# Fitting an antibody to a helical face of a flatworm TPR protein

The target, a TPR_REGION domain-containing protein from Platyhelminthes, offers a mostly helical surface where greasy side chains lie beside polar and acidic ones. An antibody Fv must cover the former without leaving the latter short of partners. All structures and binding effects here are inferred by computation, not observed.

Target sequence: MGRFTIAAKHHMTIAEIYETVLGDMNEAVRHYEQAADYYKGEESNSSAMKCQLMVAQLSAQAGQYDKAAHIFEEAGNYAMDNKLLKYGAKDHFFKATICHFCVDIINGQKALQSYMEAFPMFADSRECALMKKLSEALEQENVEAFTSAVQDYDTITRLDPWITSLLLKLKKTMADEEDIT

Starting design: VH: DVQLQESGPSLVKPSQTLSLTCSVTGDSVSRRSWSWIRKFPGNRLEYMGYVSLTLRLQYNPSLKSRISITRDTSKNQYYLDLNSVTTEDTATYYCANAAGDYWGQGTLVTVSA VL: DIVLTQSPATLSVTPGNSVSLSCRASQSVDKFLHWYQQKSHESPRLLIKYASERVSGIPSRFRGRGRGTRFRLSINSVETEDFGMYFCQQIYSPNLTFGGGTKLEIK

Structure prediction before any mutation:
């Protein structure tokens, strides 16, 4: 029997408790990371990847954008070279790009260009088109263009709530101007 | 110092919707998971459900068709809606963080014609 | 659903004596069991989290132990302020549940 699989499932259950009921993102991440290690020990790479993507998502939600961007980028690079996984690579690069923009606009623009060059399927995607529009809106401090681009995408392809929350944080970096002055 | 306060009607007629608000101070509603609990006459506690900080919803299966929990970060509040109430829904309703550290004072809601 | 069965339903004790309250889960909840105290006209107060970790400010006479399906809350040298209801709660399953409670009353 897979003793590592039993341990991995135990850590997955604990991670979910910390993520949901206890609201402790650091402990949730730690247990997802441990679960990934146990799944790798059982050569269950699909389950290990799932855990790592949860680590990236929770890290982004906790404001650790650089860590999250790195993990999503690695997942995208791995997936684009894997014939079974390549169709998911664009979503990984999408999330990595958002995280890079949350670090700063220049970092995000460099990452976006790099991913377009590395993976044509991403370059042709609706996700990449959105990121180009958001890049331009951020550069011009155009809050209305930013909001409209996100709404147009969300109308056709519903964004996960945590992505929407992250994009809202990014929108707010364009500074809250005093209307009256 | 997180503080919670329930607000809403103390009397609701059968078949109506019970709507309660929990106002949160001392922290952002987006940083924790939030729950509703009720205490029936006879000292029985029932966990009604929660909304997680990652926006996952979990409802007590016995209430699943009638319950909705939502939150509003701009007002720093979260809400309970319980549809089609009966006299059996008469209870003291508490808001609390899901980890159980912080509780409101509770509000008695009576369902009566 | 994970059912939590608390026993006894009522426990009468003379102040100064020690008591032990039982909570049994219908399936394993690992260490993810909490204990609450609720006095009349008050909100529940978290005493013990994760089966054995006392919450800050809770007197050392309260002690929790157990793992899996069987849990106990001990109160050494019960004080008059300790009388009231005690509930266990599991947070292991997504559908969180409470036990039926134990009333601690003066003998």
């Amino acid at each position: 029997m897979g003793r590592f699989t039993i341990a991995a499932k135990h850590h997955m259950t604990i991670a979910e408790i910390y993520e949901t009921v206890l609201g402790d993102m650091n402990e949730a991440v730690r247990h997802y990371e441990q679960a990934a290690d146990y799944y790798k020990g059982e050569e269950s790479n699909s389950s290990a990847m799932k855990c790592q993507l949860m680590v990236a998502q929770l890290s982004a939600q906790a404001g650790q954008y650089d860590k999250a961007a790195h993990i999503f980028e690695e997942a995208g690079n791995y997936a684009m070279d894997n014939k079974l996984l390549k169709y998911g690579a664009k979503d990984h690069f999408f999330k990595a790009t958002i995280c890079h923009f949350c670090v700063d606009i220049i970092n995000g623009q460099k990452a976006l260009q790099s991913y377009m060059e590395a993976f044509p399927m991403f370059a042709d995607s609706r996700e990449c088109a959105l990121m180009k529009k958001l890049s331009e809106a951020l550069e011009q401090e155009n809050v209305e263009a930013f909001t409209s681009a996100v709404q147009d995408y969300d109308t056709i392809t519903r964004l996960d709530p945590w992505i929407t929350s992250l994009l809202l944080k990014l929108k707010k970096t364009m500074a809250d101007e005093e209307d009256i002055t | 110092d997180v503080q919670l306060q329930e607000s809403g009607p103390s009397l609701v007629k059968p078949s109506q919707t019970l709507s309660l608000t929990c106002s949160v101070t001392g922290d952002s509603v987006s940083r924790r998971s939030w729950s509703w609990i009720r205490k029936f006459p006879g000292n029985r506690l029932e966990y009604m459900g929660y909304v997680s900080l990652t926006l996952r919803l979990q409802y007590n299966p016995s209430l699943k068709s009638r319950i909705s929990i939502t939150r509003d970060t701009s007002k720093n509040q979260y809400y309970l809606d319980l549809n089609s109430v009966t006299t059996e829904d008469t209870a003291t309703y508490y808001c609390a963080n899901a980890a159980g550290d912080y509780w409101g004072q509770g509000t008695l809601v009576t369902v009566s014609a | 659903d994970i059912v939590l069965t608390q026993s006894p339903a009522t426990l009468s004790v003379t102040p100064g004596n020690s008591v032990s309250l039982s909570c049994r889960a219908s399936q394993s909840v690992d260490k993810f069991l909490h204990w609450y105290q609720q006095k009349s006209h008050e909100s529940p107060r978290l005493l013990i989290k994760y089966a054995s970790e006392r919450v800050s400010g809770i007197p050392s006479r309260f002690r929790g132990r157990g793992r899996g399906t069987r849990f106990r809350l001990s109160i050494n040298s019960v004080e008059t302020e300790d009388f009231g209801m005690y509930f266990c709660q599991q947070i292991y399953s997504p559908n969180l549940t409470f036990g039926g409670g134990t009333k601690l009353e003066i003998k």

Numbering runs sequentially along each chain, not by an antibody scheme. Binder residues are marked heavy or light, and the rest belong to the target.

Variant 1. The mutation is heavy S33Y, at a CDR-H1 serine that hydrogen-bonds to the backbone of T20. Versus the running best, still the starting design, it is predicted to bind far worse. No reliable binding arrangement emerges, perhaps because a ring is too large for a position so near the target's main chain.

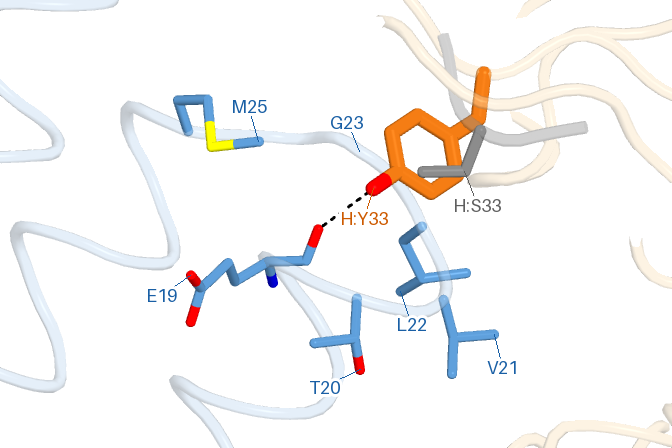
Heavy S33Y near target T20 and V21, with the old side chain gray, the new one orange and target residues blue. Here and below, any dashes link polar atoms that lie close in one sampled model; only those that persist from model to model count as bonds in the text.

Variant 2. Heavy R56S replaces a CDR-H2 arginine salt-bridged to E19, and light Y50F alters a CDR-L2 tyrosine resting on L22. For this variant, the predicted strength of binding shrinks. Heavy S56 finds no lasting partner, light F50 shifts to I14 and Y18, and heavy L53 and L55 leave G23 and P161. The lost charge pair is a plausible cause, though neither mutation is isolated.

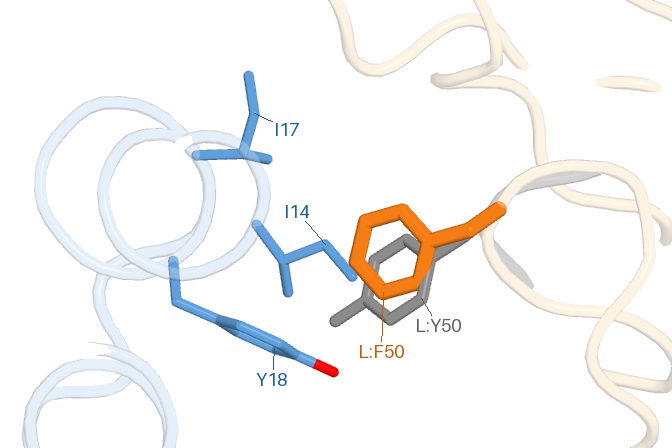
Light Y50F near target I14, I17 and Y18, with the old binder laid onto the new pose.

Variant 3. Light I91G and light Y92L change CDR-L3, where the isoleucine covers I17, V21 and L22 and the tyrosine meets T13. Following these mutations, the binder is expected to bind much more weakly. Its placement becomes uncertain. Glycine probably leaves a hollow over the hydrophobic patch, although the leucine may contribute too.

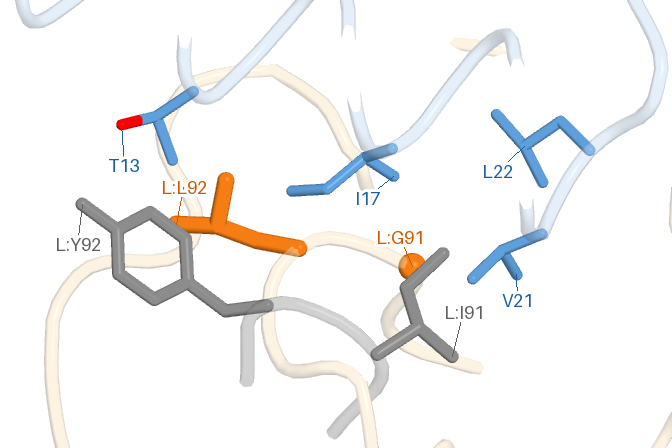
Light I91G and Y92L near target T13, I17, V21 and L22.

Variant 4. Heavy A98V enlarges a CDR-H3 alanine touching V21, while light I91W enlarges the isoleucine over I17, V21 and L22. Introducing both sharply lowers the predicted affinity. The model cannot settle on a complex. Both add bulk around V21, so crowding seems likely, from either or both.

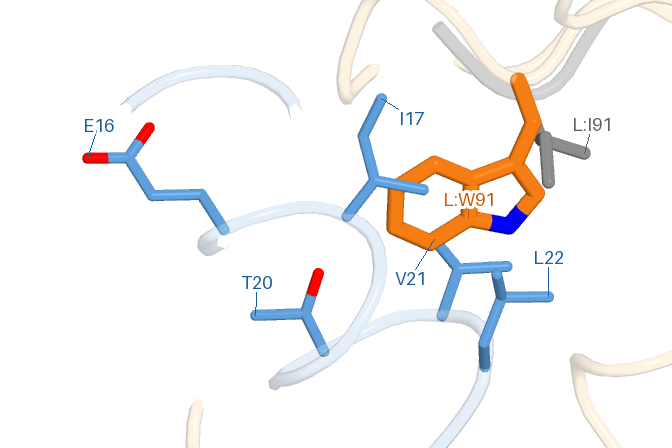
Light I91W near target I17, V21 and L22, with the variant laid onto the earlier pose.

Variant 5. Light F32H changes the CDR-L1 phenylalanine lying against I14 and I17. Versus the running best, it binds far worse in the prediction. No dependable geometry results. Histidine keeps a ring but is smaller and more polar, presumably a poor match for isoleucines that offer its nitrogens no partner.

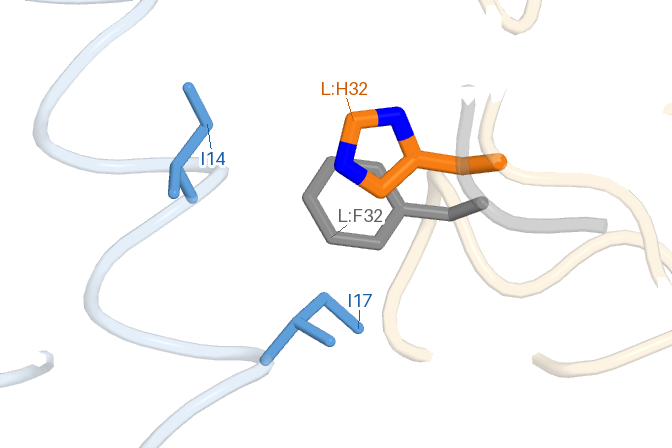
Light F32H near target I14 and I17.

Variant 6. Heavy L55F changes a CDR-H2 leucine resting on P161, and light D30E lengthens a CDR-L1 aspartate that only grazes H10. For this variant, the computed strength of binding grows, and it becomes the running best, carrying both mutations forward. Heavy F55 contacts W162 as well as P161, while light E30 lies against H10 and hydrogen-bonds to it. Aromatic rings suit proline and tryptophan, and glutamate has extra reach, so either could account for the gain.

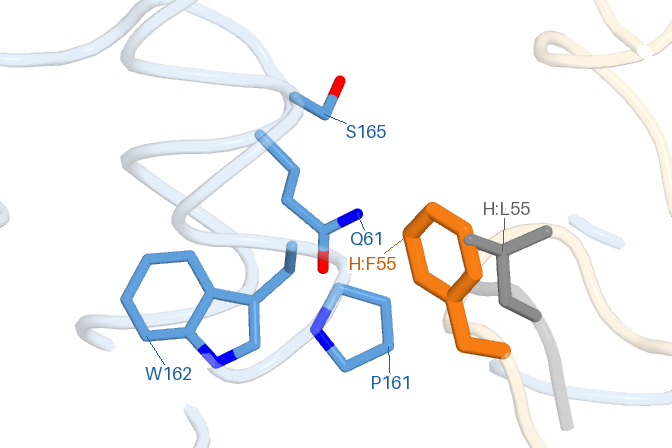
Heavy L55F near target P161 and W162.

Variant 7. Heavy R56Q replaces the arginine that pairs with E19 and now also leans on T20. Following this mutation, the binder is predicted to bind much more weakly. Glutamine still hydrogen-bonds to E19, but the salt bridge and the T20 contact are gone. Together with variant 2, this suggests that a neutral polar group cannot stand in for the long, positive side chain.

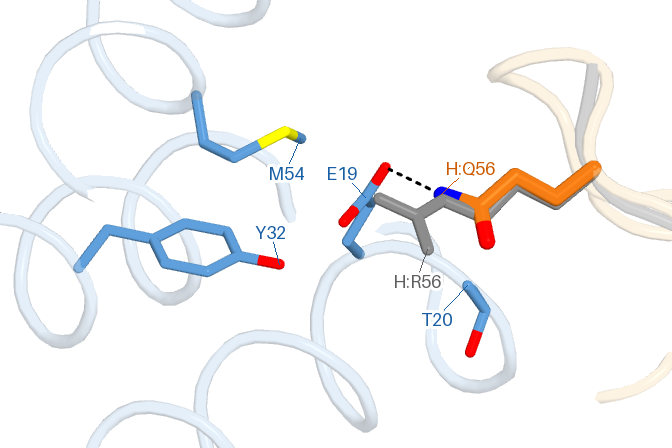
Heavy R56Q near target E19 and T20.

Variant 8. Light Y92W enlarges the tyrosine that now touches T13 and I17. Introducing it keeps the modelled affinity about level, so the tyrosine stays. Tryptophan holds those contacts and adds H10. The position apparently has room for a larger ring but gains little from it.

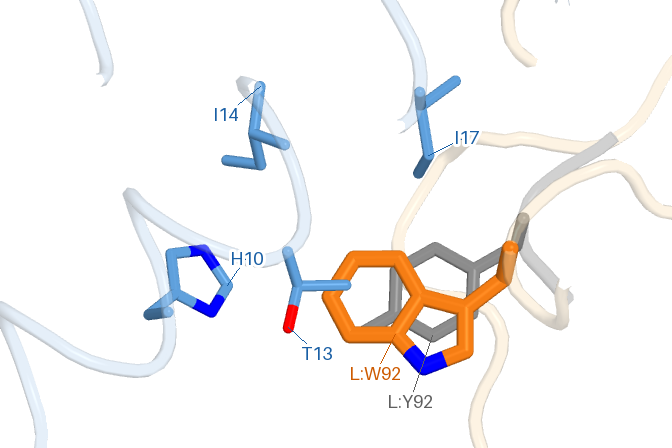
Light Y92W near target H10, T13 and I17.

Variant 9. Heavy S52H and heavy T54Q alter CDR-H2, where the serine touches T20 and the threonine now hydrogen-bonds to E19. Versus the running best, the pair is expected to bind far worse. No trustworthy complex is found. Larger side chains may not fit where this loop hugs the helix, but their effects cannot be separated.

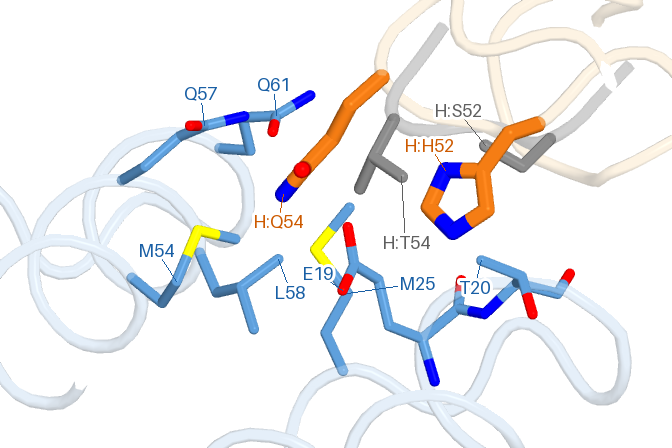
Heavy S52H and T54Q near target E19 and T20, with the variant laid onto the earlier pose.

Variant 10. Heavy L53N changes a leucine covering G23 and M25. Heavy A99Y changes a CDR-H3 alanine that touches L22 and makes a main-chain hydrogen bond with V21. For this variant, the predicted strength of binding shrinks greatly. The docking is unresolved. Asparagine may be too polar beside methionine, or tyrosine may push the two backbones apart.

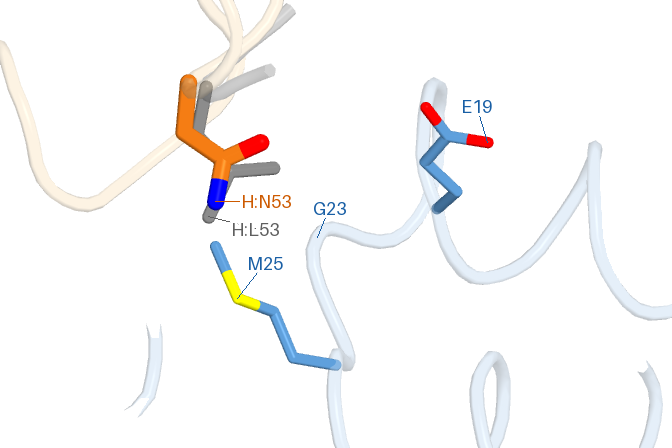
Heavy L53N near target G23 and M25, with the variant laid onto the earlier pose.

Variant 11. Light L96F replaces the CDR-L3 leucine touching V21. Following this mutation, computed binding is far weaker. The Fv has no well-defined position on the target. Since phenylalanine is also hydrophobic, size or shape is the likelier problem, with little space to spare around V21.

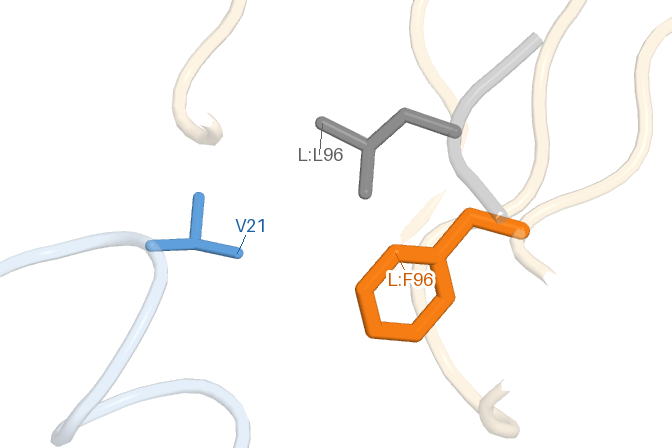
Light L96F near target V21.

Variant 12. Heavy L53E puts an acid in place of the leucine over G23 and M25, and light E30D shortens the glutamate bonded to H10. Introducing both greatly lowers the predicted affinity. Heavy E53 keeps M25 but loses G23, and light D30 only brushes H10. New contacts, heavy T54 with M25 and light F32 with Y18, do not compensate. A charge against methionine and the lost hydrogen bond could both be costly.

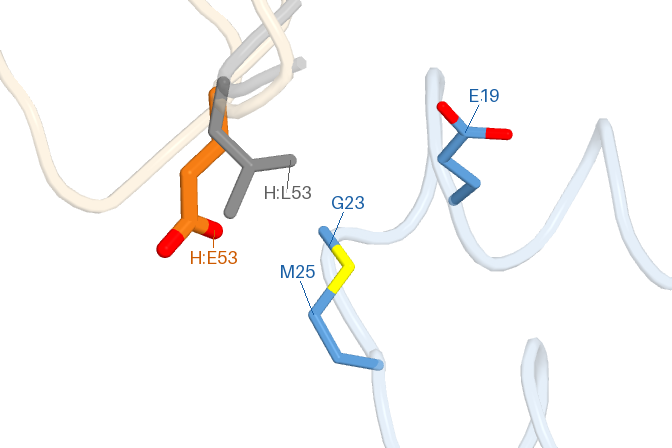
Heavy L53E near target E19, G23 and M25.

Variant 13. Light Y50L replaces the tyrosine resting on L22. Versus the running best, it is predicted to bind better, and it takes over that role. Leucine keeps the L22 contact. Light K31 now hydrogen-bonds to Y18, light F32 also reaches Y18, and heavy L53 trades G23 for a backbone hydrogen bond to Q61. Removing the ring may let the whole Fv settle more snugly.

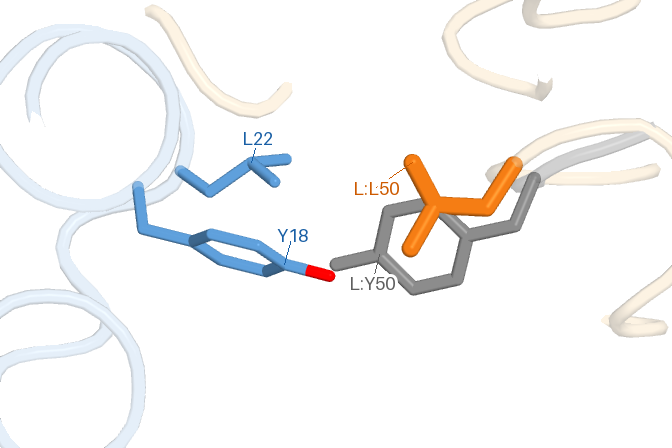
Light Y50L near target Y18 and L22.

Variant 14. Heavy S33Y replaces the serine bonded to the T20 backbone, and heavy F55Y adds a hydroxyl to the ring on P161 and W162. For this variant, the modelled strength of binding falls steeply. Heavy Y33 touches T20 without the hydrogen bond, and heavy Y55 retains only P161. Hydrogen bonds from heavy Y50 to T20 and heavy L53 to Q61 also vanish. Heavy S33Y is the main suspect, given its effect alone in variant 1.

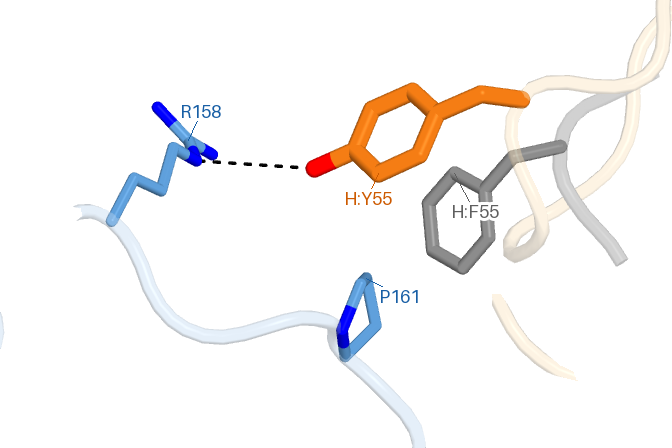
Heavy F55Y near target R158 and P161, with the old binder laid onto the new pose.

Variant 15. Heavy F55G removes the ring from P161 and W162, and light K31Q replaces the lysine bonded to Y18. Following these mutations, the binder is expected to bind more weakly. Glycine makes no persistent contact, glutamine scarcely reaches Y18, and heavy L53 loses its bond to Q61. Heavy R56 gains a salt bridge with E16, apparently too little to offset these losses.

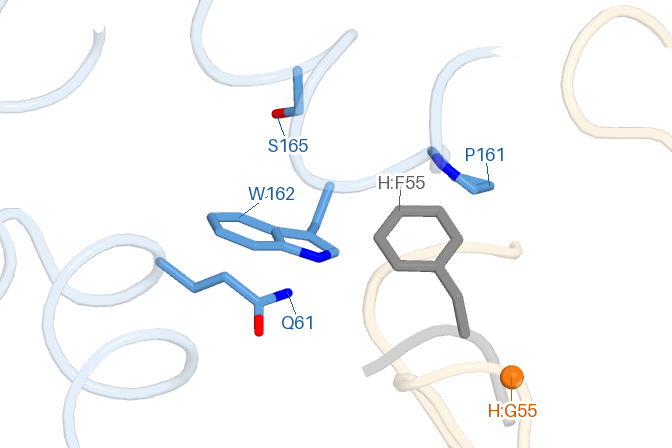
Heavy F55G near target Q61, P161 and W162.

Variant 16. Heavy Y50H changes the CDR-H2 tyrosine that hydrogen-bonds to T20 and covers T20 and V21, while heavy F55Y alters the ring on P161 and W162. Introducing both leaves the predicted affinity about the same, and neither is kept. Heavy Y55 holds both contacts, which further implicates heavy S33Y in variant 14. Heavy H50 only skims T20 and V21, and light K31 loses its bond to Y18. The contacts do not explain why this costs so little.

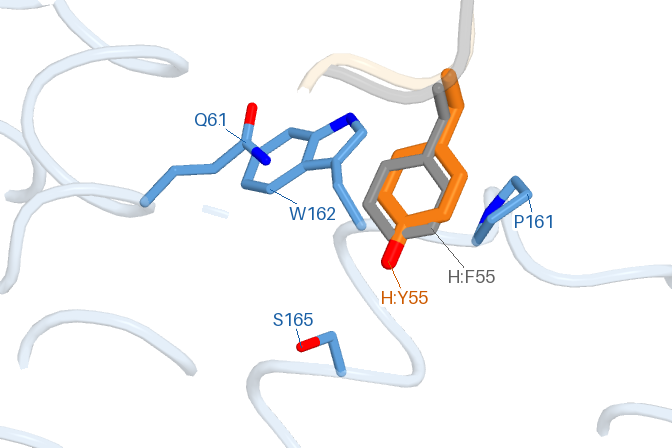
Heavy F55Y near target P161 and W162.

The overall best is variant 13, which carries heavy L55F, light D30E and light Y50L. It has a confidently modelled interface and is predicted to bind far better than the starting design.

Final design: VH: DVQLQESGPSLVKPSQTLSLTCSVTGDSVSRRSWSWIRKFPGNRLEYMGYVSLTFRLQYNPSLKSRISITRDTSKNQYYLDLNSVTTEDTATYYCANAAGDYWGQGTLVTVSA VL: DIVLTQSPATLSVTPGNSVSLSCRASQSVEKFLHWYQQKSHESPRLLIKLASERVSGIPSRFRGRGRGTRFRLSINSVETEDFGMYFCQQIYSPNLTFGGGTKLEIK

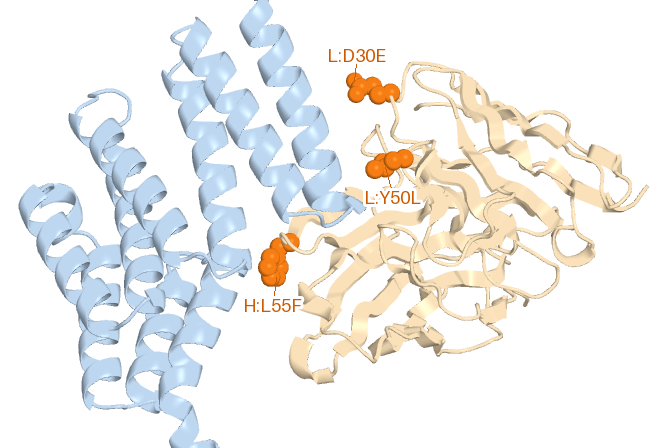
The whole final complex, with the target pale blue, the binder pale orange and side chains that differ from the start as orange spheres.

For this target, the predictions favor a close hydrophobic fit over I14, I17, V21 and L22, supplied by phenylalanine at light 32, isoleucine at light 91 and leucines at light 50 and 96. Beside E19 they favor the positive arginine at heavy 56, and against the T20 backbone the small serine at heavy 33. Evidence from paired mutations, which is less certain, supports keeping heavy 52, 54, 98 and 99 small and heavy 53 nonpolar.

Toward the edges, the predictions favor an aromatic ring at heavy 55 for P161 and W162 and a glutamate at light 30 for H10, though these were gained together. Light 92 accepts tyrosine or tryptophan. The changes to avoid are added bulk around T20 and V21, polar groups against the hydrophobic patch, and loss of the charge that pairs with E19.